The target is a uracil-DNA glycosylase-like domain-containing protein.

Target sequence: MTKEVHHIEPVFDENSRILILGSFPSVKSREGNFFYHHPQNRFWKVIAAVTGCEIPCTIEEKKTLLLKNRIAIWDVIASCEIEGSSDSSIKNVVPNDIDRILNMGKIENIYTNGGTASRLYRKYCQKKTGMEDVKLPSTSPANASYSLERLVKEWHIITG

Starting minibinder sequence: SLYEFLKSYFIQRNGDEELLEEVYFDFLIYLSSRGLSLEKDNFTREEILSIFKEFLKEEYGIQ

Predicted structure:
Amino acid sequence: MTKEVHHIEPVFDENSRILILGSFPSVKSREGNFFYHHPQNRFWKVIAAVTGCEIPCTIEEKKTLLLKNRIAIWDVIASCEIEGSSDSSIKNVVPNDIDRILNMGKIENIYTNGGTASRLYRKYCQKKTGMEDVKLPSTSPANASYSLERLVKEWHIITG
Amino acid sequence: SLYEFLKSYFIQRNGDEELLEEVYFDFLIYLSSRGLSLEKDNFTREEILSIFKEFLKEEYGIQ
């Protein structure tokens, strides 16, 4: 049994207006020590497009893009346990305390990046926060049914 | 194995093999989000595949 822990600090400040939540960082994101690090993940291209900004390359540029556009990011799961090897199960999910971000006082909307993130938010977080999420199509490269253009169209809601 | 079984289906549906490890991890998270356990619920391979199809459709729009 292997414990997996979310080591990536959330990005937010007192001016953040929206919060975007994923499920748990991917293997690539955990290895790269930042959100949506997989080179094929379209998150950063989508954020750049909907905000009218240049695509960020470094972690510092990504943080700057988010904070200047009043966007906070985190994930629902703080830790979980993986039992087994090839037929693994996820156990003992510990959610993040979303109020850590909400207590800064300006979050107006919570968006979830994909359906699994939305389901986890509703299961573990929504009762405590008192806020409904708005589900968005996943930026994952595995979401082959969504072109970058379609993602940008659907994600444009975060600006408005 | 279950992994190899689901891999075959994912590739058949034009899934990118490079993404399989992350897709499988996401599937395990999805199962947990639904309160389902591969260990405890004694699913047949056909039942697991049915759930995997729901996951692919719901999360990735894959038919």

All structures and outcomes here are computed predictions, and none is measured in an experiment.

What does Y30→D/S33→A do to the starting design? Both positions lie in the binder's second helix, where Y30 only grazes the target's T116 and R119, and S33 rests against its R119 and L120.

Result: The pair is predicted to be beneficial, and this mutant becomes the running best. D30 hydrogen-bonds to target T116 and forms a salt bridge with R119, while A33 keeps the serine's neighbours. An acid plausibly suits this hydroxyl and positive charge better than a loosely placed ring, though the effects of the two swaps cannot be separated.

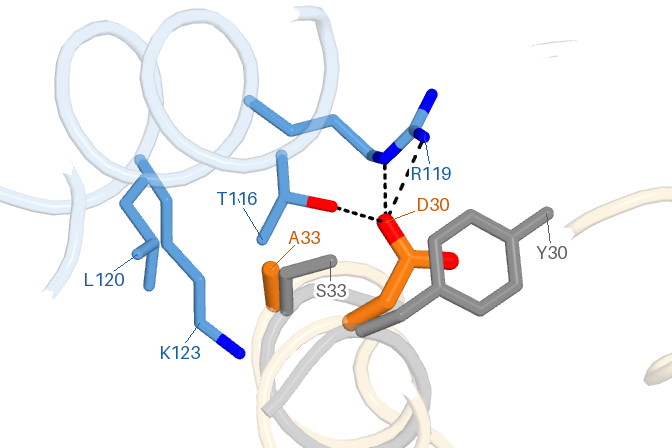
Binder swaps Y30→D/S33→A, with old side chains in gray, new ones in orange, and target T116, R119, L120 and K123 in blue. Only one of the repeated predictions is pictured each time, with dashes for its possible hydrogen bonds; the text follows the consensus of the predictions, so the two can differ.

How does L2→D/Y60→T fare? Binder L2, in the first helix, touches target D87 and shares a backbone hydrogen bond with S86. Binder Y60, in the third helix, lies against target A142 and N143, with backbone bonds to A144 and S145.

Result: Predicted binding is weaker, so neither swap is kept. T60 retains the backbone bonds but loses target N143, and D2 has no steady contact. The cost could come from the missing ring, from an acid near target D87, or from both.

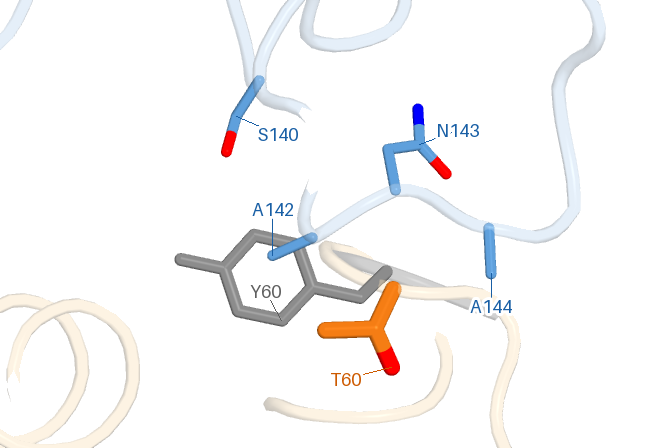
Binder swap Y60→T beside target S140, A142, N143 and A144.

What follows from D30→Y/E59→D? Binder D30 engages target T116 and R119. Binder E59, in the third helix, touches target G114 and hydrogen-bonds to the backbone of G115 and T116.

Result: The mutant scores below the running best. Y30 leans on target R119 without the salt bridge or the bond to T116, while D59 still reaches both backbone partners. The lost polar contacts at position 30 are a possible cause, but either swap may contribute.

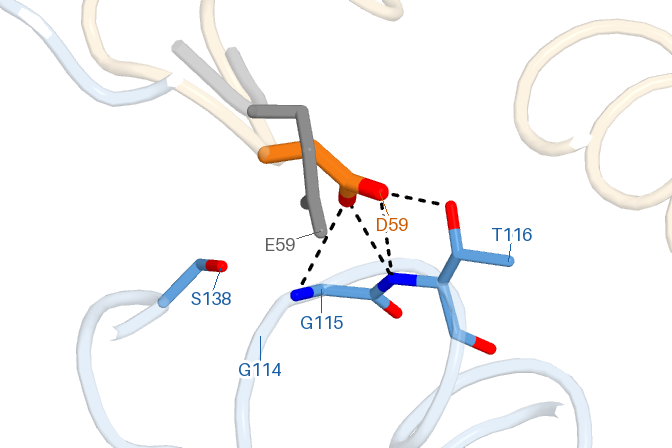
Binder swap E59→D with target G114, G115, T116 and S138.

And E59→D alone? This shortens the binder acid that reaches the target backbone at G115 and T116.

Result: The swap is predicted to be deleterious, and E59 stays. D59 bonds to target G115 and gains a salt bridge with R119, but lets go of G114 and the T116 backbone. Since the charge is unchanged, glutamate's extra reach seems to matter.

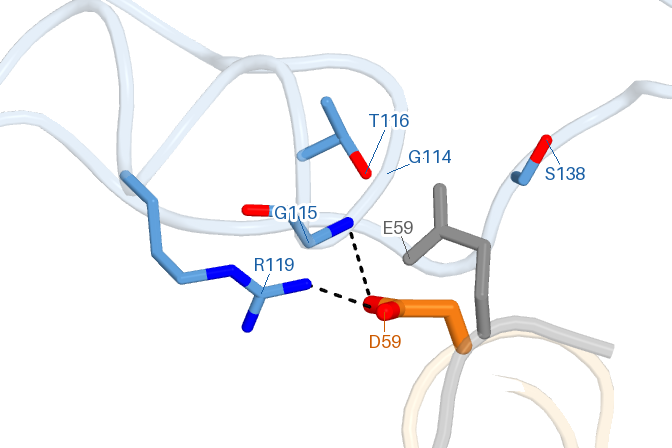
Binder swap E59→D among target G114, G115, T116, R119 and S138.

What is the effect of L2→T? The binder's leucine sits against target D87, its backbone bonded to that of S86.

Result: It is predicted to be neutral and is not carried forward. T2 makes a backbone hydrogen bond to target D87, and binder S37 gains a bond to target S89. A large hydrophobic side chain appears unnecessary at position 2.

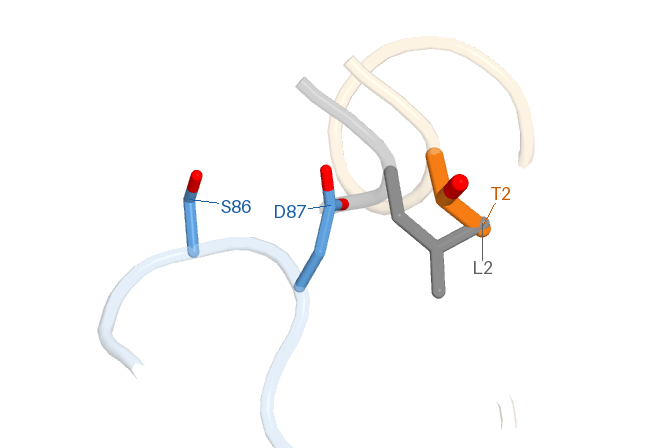
Binder swap L2→T near target S86 and D87.

What happens when R34→E reverses a charge in the second helix? Binder R34 lies against target R119, putting two positive groups close together.

Result: Predicted binding is weaker, and the arginine remains. E34 only brushes target R119 and K123, forming no salt bridge, and binder I29 loses touch with target T116. The packing of a long side chain may be worth more here than relief from charge repulsion.

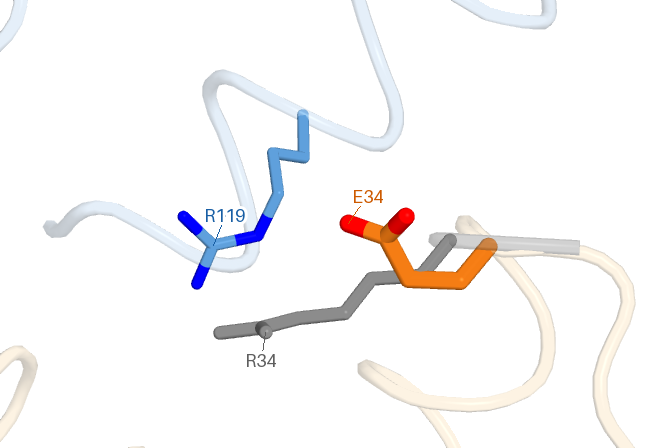
Binder swap R34→E next to target R119.

How does E22→D/S32→D compare with the running best? In the binder's second helix, E22 touches target S26, while S32 meets target I90 and bonds through its backbone to K123.

Result: This mutant scores above it, and both swaps are carried forward. D22 adds contact with target V27 and a hydrogen bond to its backbone. D32 keeps the serine's contacts, adding a salt bridge with target K123 and a hydrogen bond to Y124. Each short acid seems well placed for nearby hydrogen-bond donors, though neither can be credited alone.

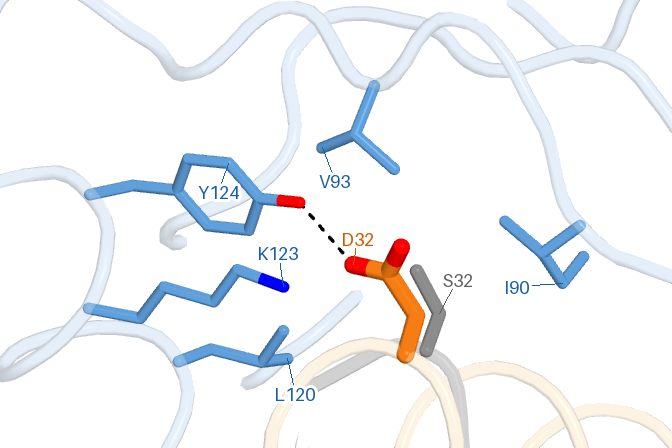
Binder swap S32→D amid target I90, V93, L120, K123 and Y124.

What comes of enlarging two second-helix side chains with L19→F/A33→V? Binder L19 nestles against target H38, P141 and A142, and binder A33 against target R119 and L120.

Result: The pair is predicted to be deleterious and is dropped. F19 additionally reaches target Q40, and V33 reaches K123, but binder Y24 and I29 lose target S88 and I90, respectively. Extra bulk at either site may shift the helix and loosen its fit elsewhere.

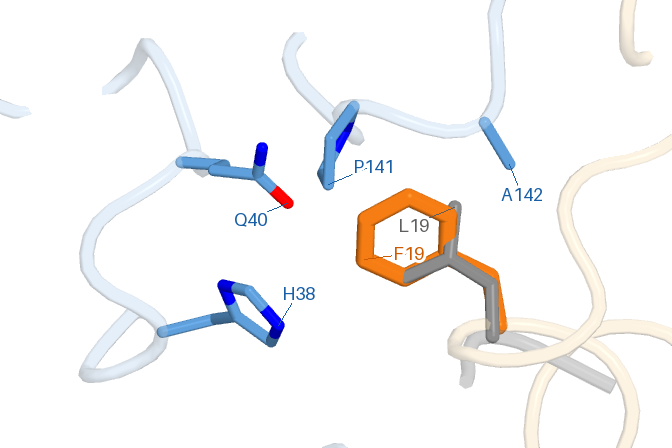
Binder swap L19→F with target H38, Q40, P141 and A142.

What does R34→K change? It puts a different positive residue where the binder's arginine lies alongside target R119.

Result: Predicted binding is about the same, so R34 is retained. K34 also rests against target R119 despite the like charge. Together with the glutamate result, this suggests that either long, basic side chain supplies useful packing.

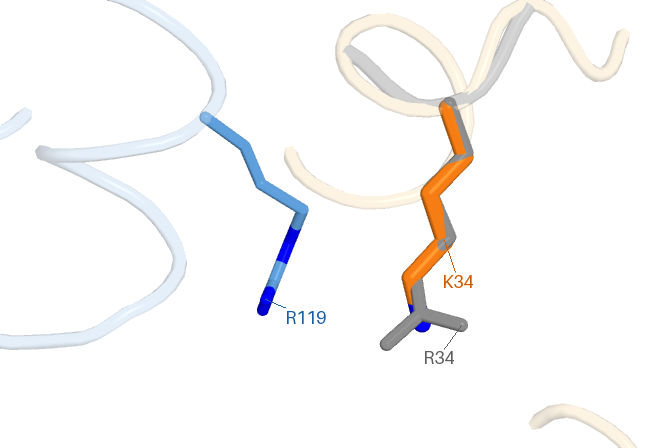
Binder swap R34→K beside target R119.

How does S1→Q/L2→K play out at the binder's N-terminus? S1 skims target S86, while L2 shares a backbone bond with that serine and touches target D87.

Result: The mutant scores level with the running best and is set aside. Q1 hardly reaches target S85, and K2 has no stable partner. Binder Y24 shifts from target S88 to D87. The terminal contacts look dispensable or easily offset.

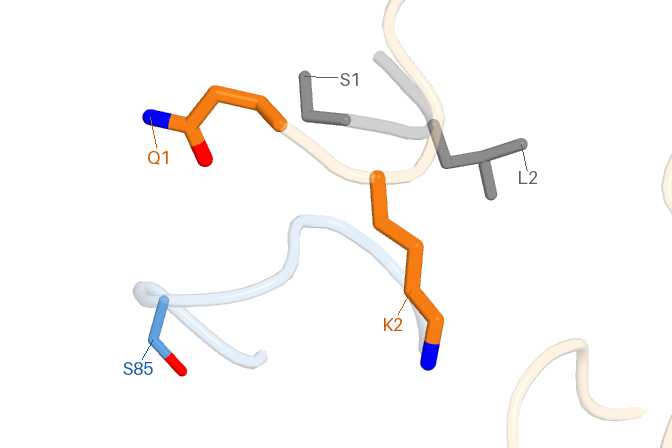
Binder swaps S1→Q/L2→K near target S85, with the old binder laid onto the new pose.

What about adding a hydroxyl with F55→Y? Binder F55, in the third helix, makes only glancing contact with target T116.

Result: The swap is predicted to be neutral, and F55 stays. Y55 does hydrogen-bond to target T116, but a new bond may only repay the cost of taking polar groups out of water.

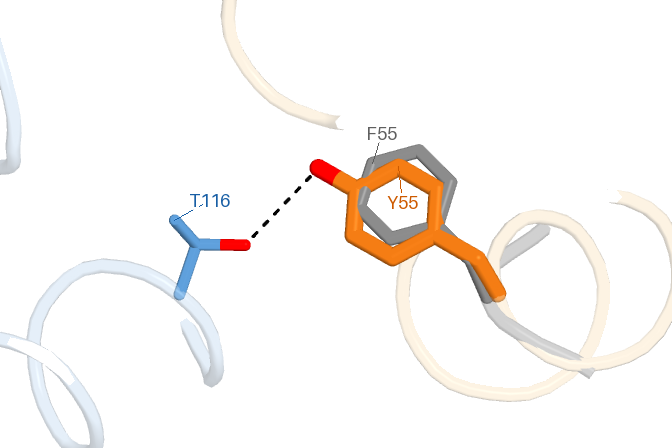
Binder swap F55→Y next to target T116.

Where does Y3→R/D30→E land? Binder Y3, in the first helix, has no steady target contact, while D30 lies against target T116, bonds to it and pairs with R119.

Result: Predicted binding is essentially unchanged, and neither swap is adopted. R3 just brushes target S86 and D87. E30 preserves both the hydrogen bond and the salt bridge, which suggests that either acid can serve at position 30.

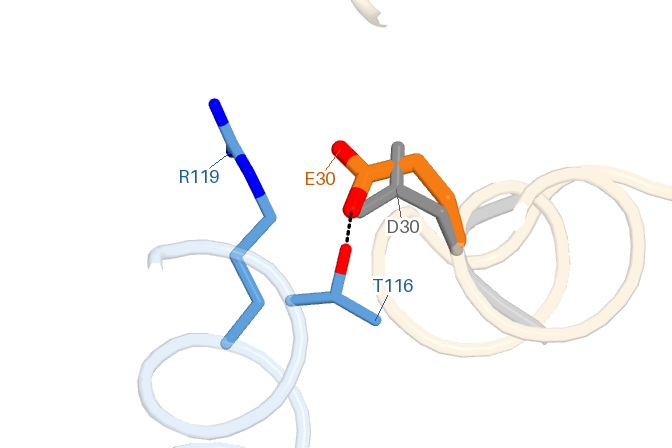
Binder swap D30→E with target T116 and R119.

What does E59→T/Y60→H do in the third helix? Binder E59 lies against target G114 and G115 and bonds to the backbone of G115 and T116. Binder Y60 covers target A142 and N143, with a backbone bond to A144.

Result: The mutant scores far below the running best. T59 makes only faint contacts and none of the glutamate's hydrogen bonds. H60 keeps target A142 and A144 but loses N143. Weakening neighbouring anchors together probably explains the large drop.

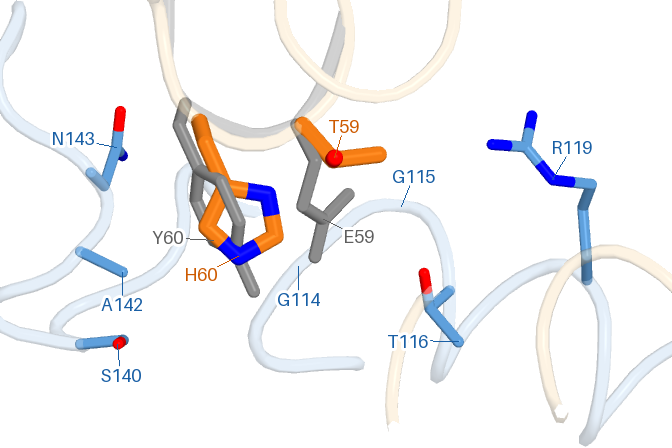
Binder swaps E59→T/Y60→H among target G114, G115, T116, R119, S140, A142 and N143.

And E59→T by itself? Binder Y60 stays in place, and only the glutamate facing target G114, G115 and T116 changes.

Result: This is predicted to be deleterious, though less so than the double swap, and is not kept. T59 again misses the target backbone, probably because it lacks both the reach and the carboxylate. The comparison suggests that Y60→H adds its own penalty in the double mutant.

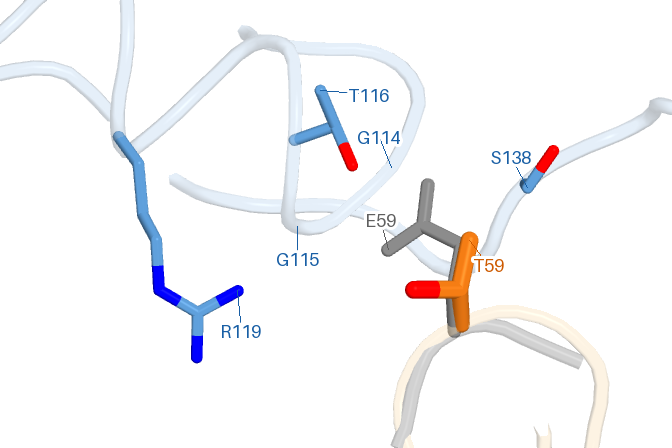
Binder swap E59→T beside target G114, G115, T116, R119 and S138.

How does the interface respond to L28→Q? In the second helix, binder L28 rests on target S88 and I90.

Result: The mutant scores about even with the running best, which keeps L28. Q28 hydrogen-bonds to the backbone of target E83 and S88 in place of the leucine's packing. Polar gains and hydrophobic losses may roughly cancel.

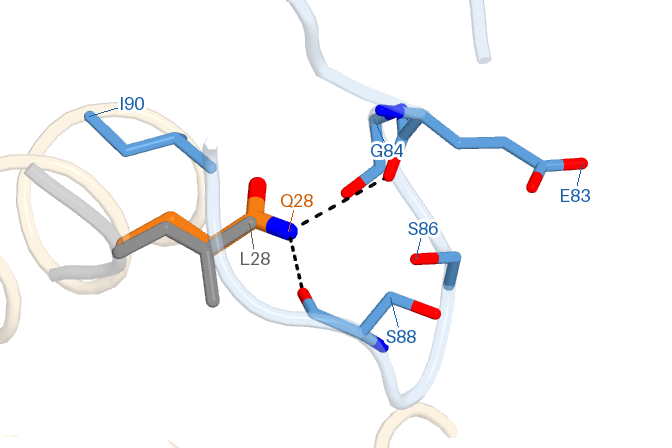
Binder swap L28→Q amid target E83, G84, S86, S88 and I90.

What is the outcome of D26→Q? Binder D26, also in the second helix, is only marginally in touch with target S23 and T116.

Result: Predicted binding is stronger, and Q26 joins the running best. It hydrogen-bonds to target S23 and settles against T116. The longer, uncharged amide probably spans a gap that aspartate cannot, and it may also ease repulsion from the binder's own D22 and D30.

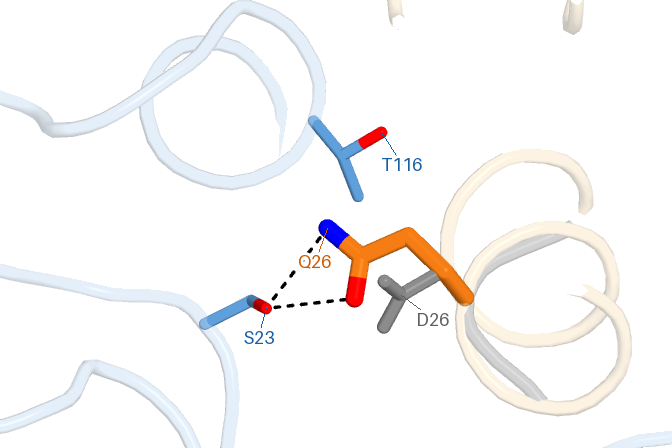
Binder swap D26→Q with target S23 and T116.

What happens with two aromatic swaps, L2→F/D30→Y? Binder L2 now only skims target S86 and D87, while D30 still holds target T116 and R119.

Result: The pair is predicted to be deleterious and is discarded. F2 contacts target D87, but Y30 gives up the hydrogen bond and salt bridge, and binder F25 and I29 lose target C80 and I90, respectively. Both mutants that restore Y30 score lower, which points toward the acid's value without isolating it.

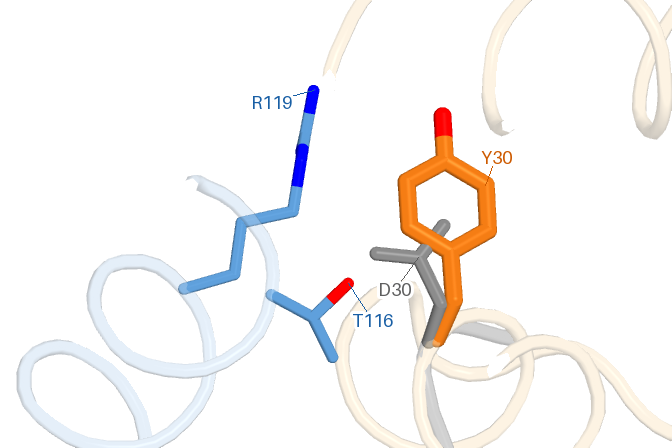
Binder swap D30→Y near target T116 and R119.

How does L2→F/L38→I turn out? Both binder leucines make only light contact, L2 with target S86 and D87, and the loop residue L38 with target S88.

Result: The pair is predicted to be neutral, leaving the running best unchanged. F2 finds no steady partner, I38 rests against target S88, and binder S37 and E39 gain hydrogen bonds to target S89. The contacts do not explain why these additions bring no benefit.

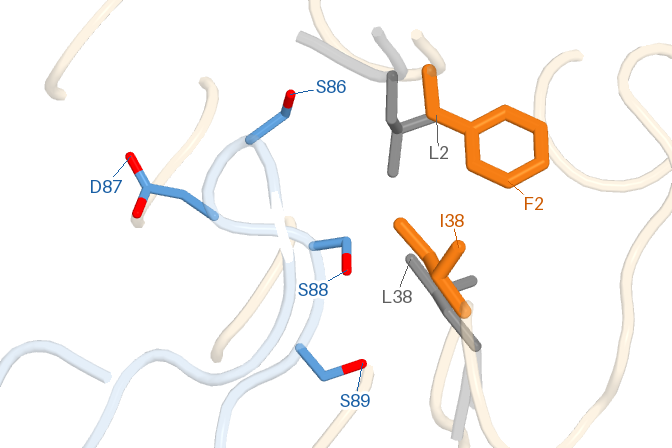
Binder swaps L2→F/L38→I with target S86, D87, S88 and S89.

The best design overall carries E22→D/D26→Q/Y30→D/S32→D/S33→A, all in the second helix. Its predicted binding is far stronger than that of the starting design, and its interface is modelled with confidence.

Final sequence: SLYEFLKSYFIQRNGDEELLEDVYFQFLIDLDARGLSLEKDNFTREEILSIFKEFLKEEYGIQ

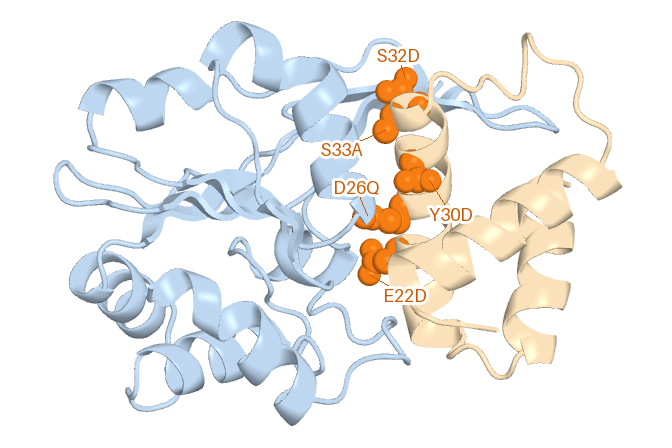
The whole final complex, with the target pale blue, the binder pale orange and the side chains that differ from the start as orange spheres.

What does this target want from a binder? The predictions favor a second helix with hydrophobic contacts flanked by well-placed polar groups. Binder F25 and I29 together cover target F24, I77, C80, I82, I90, T116 and L120, although neither position is varied here. Binder L19 fits against target H38, P141 and A142. Around these, the favored binder has glutamine at 26 to reach target S23, and either acid at 30 for target T116 and R119. Aspartates at binder 22 and 32, beneficial as a pair, engage the target's V27 backbone at one end and its K123 and Y124 at the other. Binder position 33 is small, and 34 is long and basic.

In the third helix, the predictions favor glutamate at binder 59, long enough to hold the target backbone at G115 and T116, and tyrosine at 60 against target A142 and N143. Binder E58 adds a salt bridge to target R119.

The models argue against shortening binder E59 or making position 34 acidic. Less certainly, because the swaps come in pairs, they disfavor tyrosine at 30, smaller residues at 60 and added bulk at 19 and 33 together. Binder positions 1 to 3, 28, 38 and 55 accept most of the swaps tried, but new contacts there bring no predicted gain.